The target is the potassium binding protein Kbp from Enterobacterales.

Target sequence: MSILDKVKDIGSDLLKTVENSDEAKSTTANKDERTYTVQSGDTLSSIAKHFYSDAALYMKIFDANKSTLTSPDKIMPGQVLHIPE

Starting minibinder sequence: SLTFAELIDLIEDANLPAEAKTKIIRAAESIFQKKPAKFNKFLAENGDALKAILTGGGNNNDELKKIAKKMLKEFGYPDDDIDEVIDAIDAAS

Structure prediction before any mutation:
């Protein structure tokens, strides 16, 4: 029994996992895509303080949202931000 | 000395209008993102004054306006943006 035979068995389980990949992709999207909707009076620092207990980590949120934010002070109420782990 | 995170906590707890807090914090975020070493030097040089102003139980608006203006001018803000922050501080009631 070679390691190649064990890889084939894992490949068969992987096919079953691929059928569950839509669920896993959906689960992964739910697990890995934490978001926060900006409220009136929020700053990235206040949001970082809430999620990380460290207002200086506002840069982590800014870096995760560069596609929609040109600078940290441009957040608006109702805007949805990605909050990285 | 005073860190960025400590500055934010002091501003949030200060006796200031909510609009003034938001404007000052957002300016500090933009400045720190662009020029972190220079802003840390500003906080080191002015940290004791900032702590005294922001934790004071009395009305320190004149001193706050002076140091906010100093910060915004040193980091290249136009006069209109500076005036907007100063006006928000003065809106205290």
């Amino acid at each position: 029994m070679s390691i190649l035979d064990k890889v084939k068995d894992i490949g068969s389980d992987l096919l079953k996992t691929v059928e569950n990949s839509d669920e896993a992709k959906s689960t992964t999207a739910n697990k890995d895509e934490r978001t926060y909707t900006v409220q009136s009076g929020d700053t990235l620092s206040s949001i970082a303080k809430h999620f990380y207990s460290d207002a200086a980590l506002y840069m982590k949120i800014f870096d995760a949202n560069k596609s929609t934010l040109t600078s940290p002070d441009k957040i608006m109420p109702g805007q949805v931000l990605h909050i990285p782990e | 000395s005073l860190t960025f995170a400590e500055l934010i906590d002091l501003i949030e707890d200060a006796n200031l209008p909510a609009e003034a807090k938001t404007k000052i914090i957002r300016a500090a975020e933009s400045i720190f993102q662009k020029k972190p070493a220079k802003f840390n030097k500003f906080l080191a040089e002015n940290g004791d004054a900032l702590k005294a102003i922001l934790t004071g139980g009395g009305n320190n608006n004149d001193e706050l306006k002076k140091i906010a203006k100093k910060m915004l001018k040193e980091f290249g803000y136009p006069d209109d943006d500076i005036d907007e922050v100063i006006d928000a501080i003065d809106a205290a009631s």

Every structure and binding effect described here is a computed prediction, not a measurement.

## Variant 1

The binder's N59, in helix 4, makes no steady target contact. How is N59E expected to compare with the parent sequence, initially the starting minibinder?

Binding is likely comparable, so the parent stays. E59 also lies away from the target, which probably makes its charge irrelevant.

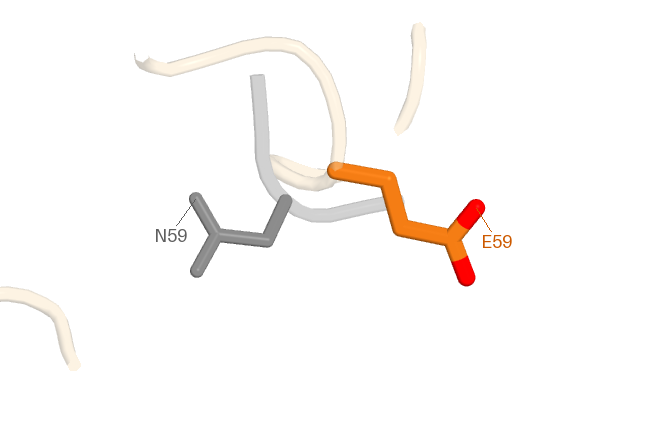
N59E, with no target residue close enough to draw; close-ups show old side chains in gray, new ones in orange and target residues in blue. These views use one predicted model apiece and draw its polar contacts as dashes; the discussion ignores those that don't recur across predictions.

## Variant 2

R26, in binder helix 2, hydrogen-bonds to the backbone of target D42 and I75 and rests against T43 and D73. How would you characterise the effect of R26F?

The prediction is strongly unfavourable, and the substitution is dropped. No reliable binding arrangement emerges, probably because phenylalanine cannot donate hydrogen bonds to these target loops.

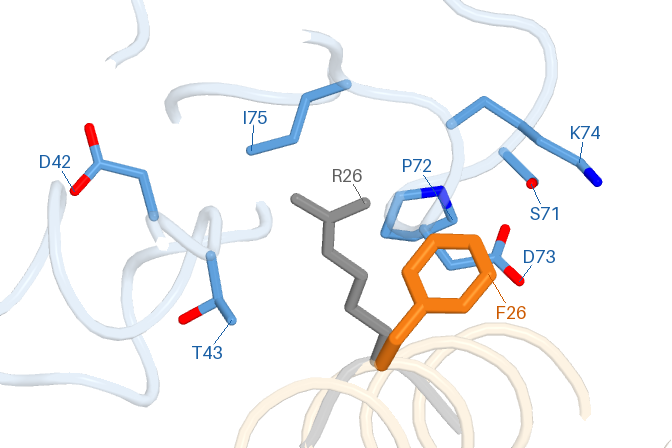
R26F overlaid on the parent's pose, near target D42, T43, D73 and I75.

## Variant 3

In binder helix 2, I25 touches target T43 and F32 touches Y58. Q33 meets M59, F62 and P72, while its backbone hydrogen-bonds to Y58. What is the expected effect of I25T, F32M and Q33L?

Little change is expected, and the parent stays. T25 still touches T43, M32 only grazes Y58 and M59, and L33 retains F62 and P72 but loses the hydrogen bond. Binder E29 gains contact with P72, so losses and gains may balance.

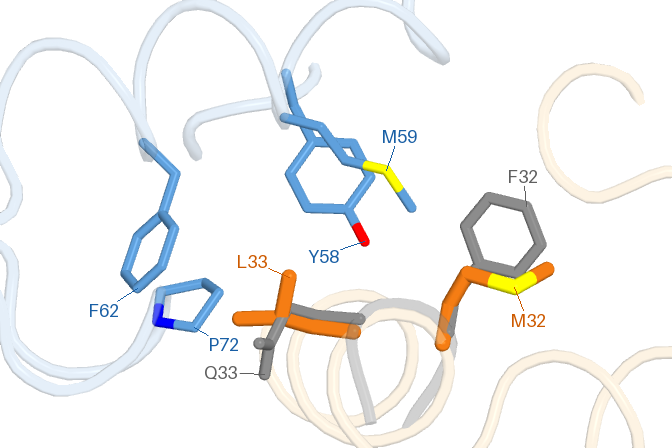
Q33L and F32M beside target Y58, M59, F62 and P72.

## Variant 4

Binder A5 grazes target D54, A55 and A56, and S30 grazes P72 and D73. E29 hydrogen-bonds with target L44, S45 and Y58. What binding outcome is expected from A5F, E29S and S30L?

Binding is likely impaired, and the variant is discarded. The binder docks differently: F5 meets target T68, L69 and T70, S29 touches Q79 and bonds to V80's backbone, and L30 touches V80. Losing E29's anchoring bonds could explain the move, as could the added hydrophobic groups.

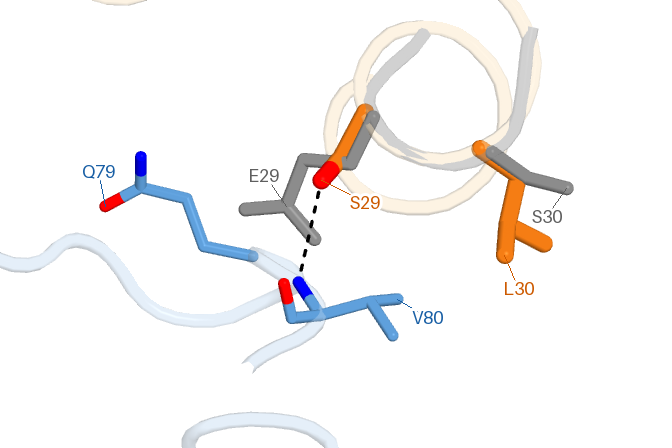
E29S and S30L near target Q79 and V80, with the old binder overlaid on the new pose.

## Variant 5

In binder helix 1, F4 rests on target A56 and Y58, and D9 forms a salt bridge with K49. R26 bonds to the target's loops. What effect do F4Y, D9E and R26K have?

The predicted effect is very unfavourable, leaving the parent in place. No dependable complex forms. Lysine may lack arginine's reach and hydrogen-bonding capacity, but the three substitutions cannot be separated here.

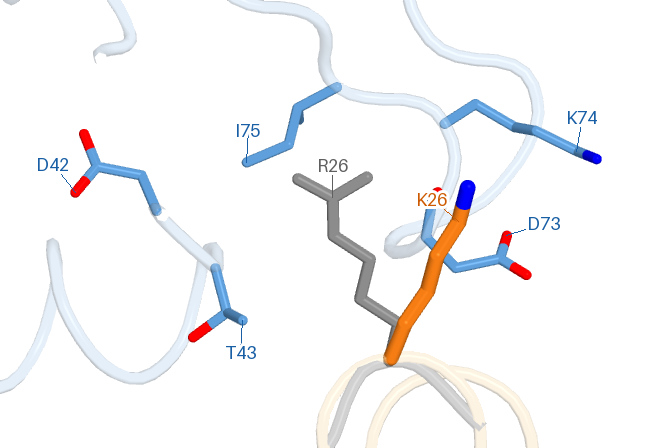
R26K overlaid on the parent's pose, near target D42, T43, D73 and I75.

## Variant 6

Binder A5 lightly touches target D54, A55 and A56, while E12 forms a salt bridge with K49. What is expected of A5K with E12M?

They are expected to diminish binding greatly and are rejected. The binder's placement becomes uncertain. Removing an acid and adding a lysine plausibly makes helix 1 a poorer partner for the positive K49.

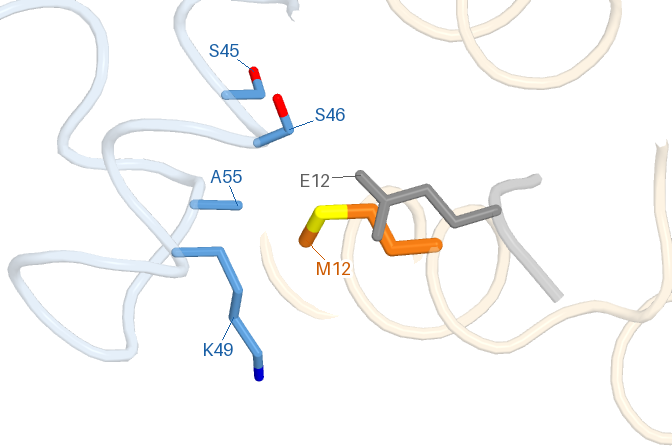
E12M near target S45, S46, K49 and A55.

## Variant 7

The binder's F32 lies against target Y58. How is F32G expected to compare with the parent?

Binding is likely improved, and this becomes the parent sequence. G32 hardly reaches Y58, but binder F4 gains contact with target A55, and E29 with P72. Removing the ring may let the helices settle closer.

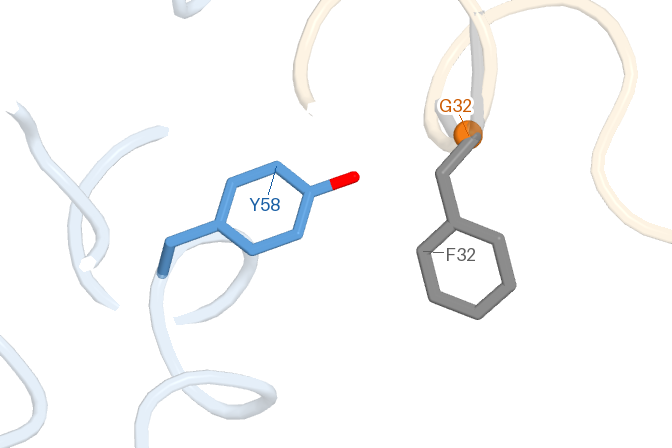
F32G beside target Y58.

## Variant 8

Binder F4 now sits against target A55, A56 and Y58. How would you characterise F4Y alone?

It is predicted to be highly unfavourable and is not kept. No trustworthy pose results. The added hydroxyl may be hard to accommodate in this particular parent.

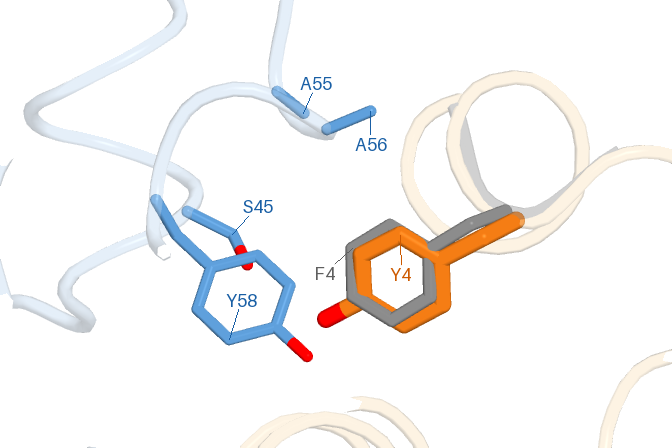
F4Y overlaid on the parent's pose, near target S45, A55, A56 and Y58.

## Variant 9

K21, in binder helix 2, has no lasting target contact. What is the expected effect of K21R?

Essentially none is expected, so the parent stays. R21 keeps the charge and likewise remains outside the interface.

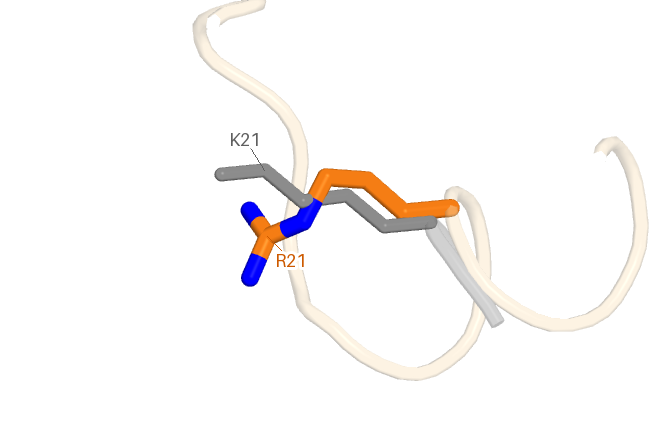
K21R, with no target residue close enough to draw.

## Variant 10

Binder F4 touches target A55, A56 and Y58, while N15, in a binder loop, has no steady contact. What outcome is expected from F4Y with N15S?

Binding is likely much impaired, and neither is kept. The pose is unreliable, as with F4Y alone, so N15S evidently does not compensate.

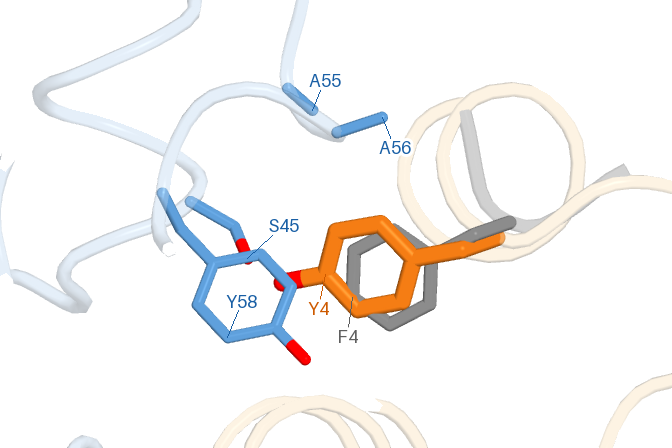
F4Y overlaid on the parent's pose, beside target S45, A55, A56 and Y58.

## Variant 11

Binder D9 pairs with target K49, R26 bonds to D42 and I75, and A28 grazes Y58. What effect do D9Q, R26L and A28W have?

Predicted binding suffers severely, and the parent stays. No convincing complex emerges. Lost charge pairing, lost hydrogen bonds and crowding by tryptophan could each contribute.

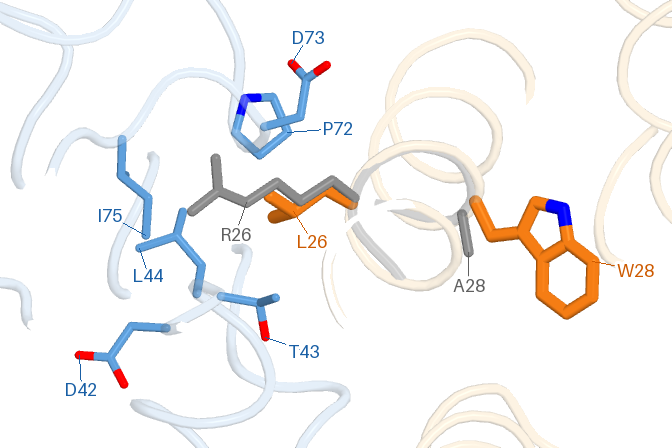
R26L and A28W overlaid on the parent's pose, near target D42, T43, L44, D73 and I75.

## Variant 12

Binder I8 rests on target S45 and A55, A5 brushes D54, A55 and A56, and G32 brushes Y58. What is expected of A5N, I8R and G32F?

They are expected to weaken binding sharply and are discarded. The model cannot place the binder confidently. The starting design docked with F32, so suspicion falls more on helix 1, especially on a long, charged arginine replacing I8.

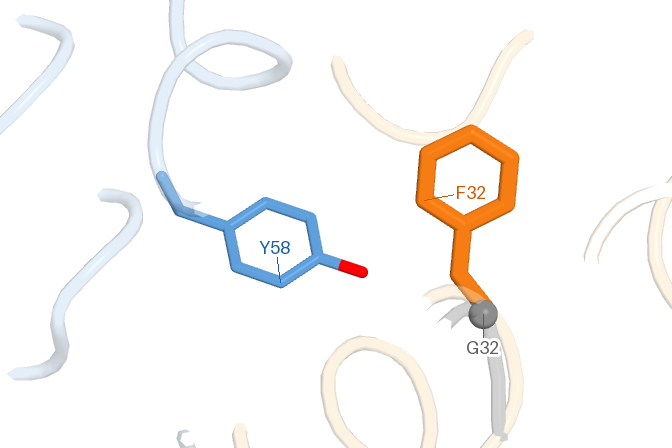
G32F overlaid on the parent's pose, beside target Y58.

## Variant 13

Binder S30 now touches target D73, while N40, in helix 3, has no steady contact. How are S30R and N40E expected to compare with the parent?

Binding is likely improved, and both enter the parent sequence. R30 lies against D73, and E40 stays clear of the target. A positive charge near that aspartate may help, though no salt bridge is seen and neither substitution is tested alone.

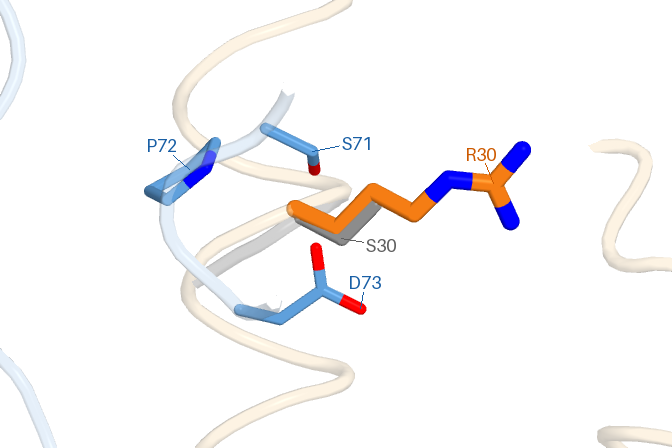
S30R near target S71, P72 and D73.

## Variant 14

Binder F4 touches target A55, A56 and Y58, T22 grazes G41 and T43, and A92, in a loop, has no steady contact. How would you characterise F4Y, T22V and A92P together?

The prediction is strongly favourable, and all three are carried forward. Y4 keeps the ring's contacts and adds a hydrogen bond to target S45. V22 settles against G41, while P92 stays off the interface.

F4Y fared badly in earlier variants, so its effect appears to depend on the surrounding sequence. V22, P92 or the inherited R30 and E40 might permit a fit that suits the hydroxyl, but the contacts do not reveal which.

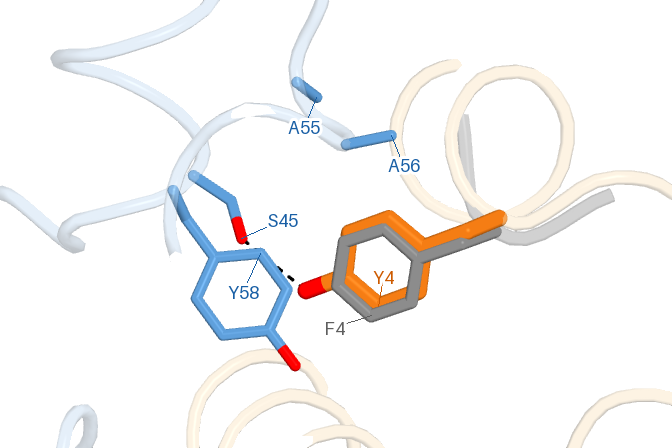
F4Y beside target S45, A55, A56 and Y58.

## Variant 15

Binder E29 hydrogen-bonds to the backbone of target L44 and S45 and to the S45 side chain, and also contacts Y58 and P72. What is the expected effect of E29D?

It is expected to diminish binding drastically and is rejected. No reliable pose remains. Aspartate keeps the charge but is one carbon shorter, probably too short to reach these partners.

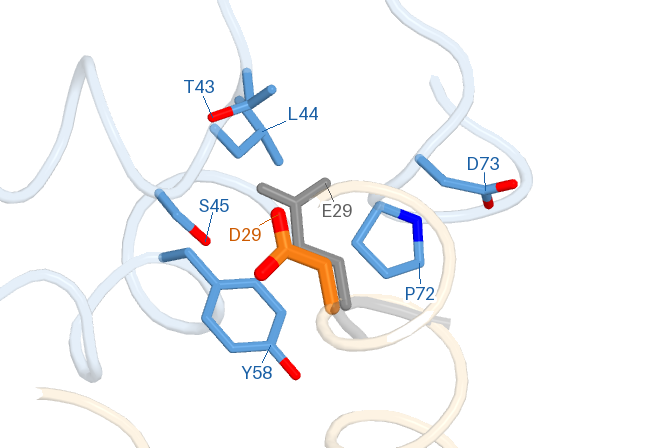
E29D overlaid on the parent's pose, near target L44, S45, Y58 and P72.

## Variant 16

Binder K21, E74 and D83, in helices 2, 4 and 5, all lack steady target contacts. What outcome is expected from K21R, E74L and D83K?

Binding is likely comparable, and the parent stays. The new residues also miss the target, which probably explains why even a charge reversal matters little.

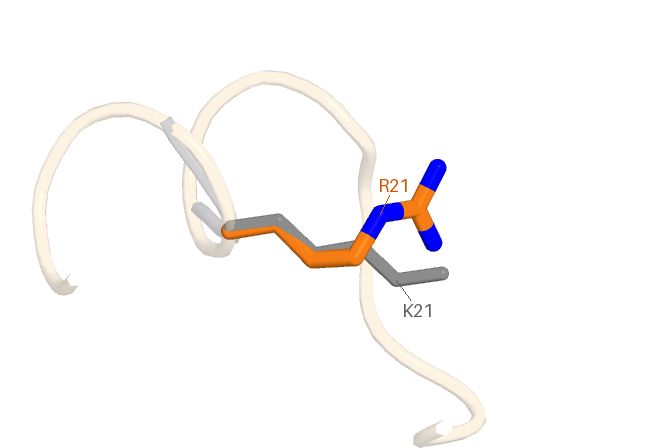
K21R, with no target residue near enough to be shown.

## What the predictions favor

Variant 14 is the best design overall, predicted to bind far better than the start. It carries F4Y, T22V, S30R, F32G, N40E and A92P.

Final sequence: SLTYAELIDLIEDANLPAEAKVKIIRAAERIGQKKPAKFEKFLAENGDALKAILTGGGNNNDELKKIAKKMLKEFGYPDDDIDEVIDAIDAPS

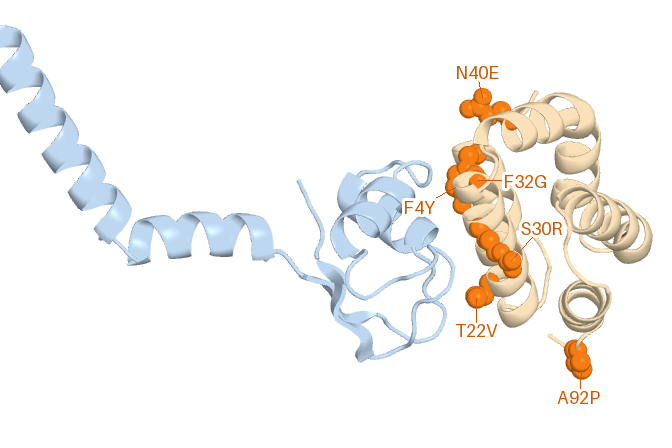
The final complex, with the target pale blue, the binder pale orange and side chains that differ from the start as orange spheres.

The predictions favor an interface carried by binder helices 1 and 2. On helix 2, they favor arginine at 26 for the backbone of target D42 and I75, and glutamate at 29 for L44 and S45. Glycine at 32 beats phenylalanine beside target Y58. The best design also places V22 against target G41 and R30 against D73, though their individual contributions are unknown. Positions 25 and 33 appear more tolerant.

On helix 1, they favor an aromatic ring at 4 against target A55, A56 and Y58, with tyrosine succeeding only in the final sequence context. A hydrophobic residue at 8 and acids at 9 and 12, facing target K49, also seem suitable, although these were only changed in combinations.

The predictions argue against replacing R26, shortening E29, removing the acids near target K49 or adding positive charge to the contact face of helix 1. Substitutions confined to positions away from the interface offer little predicted gain.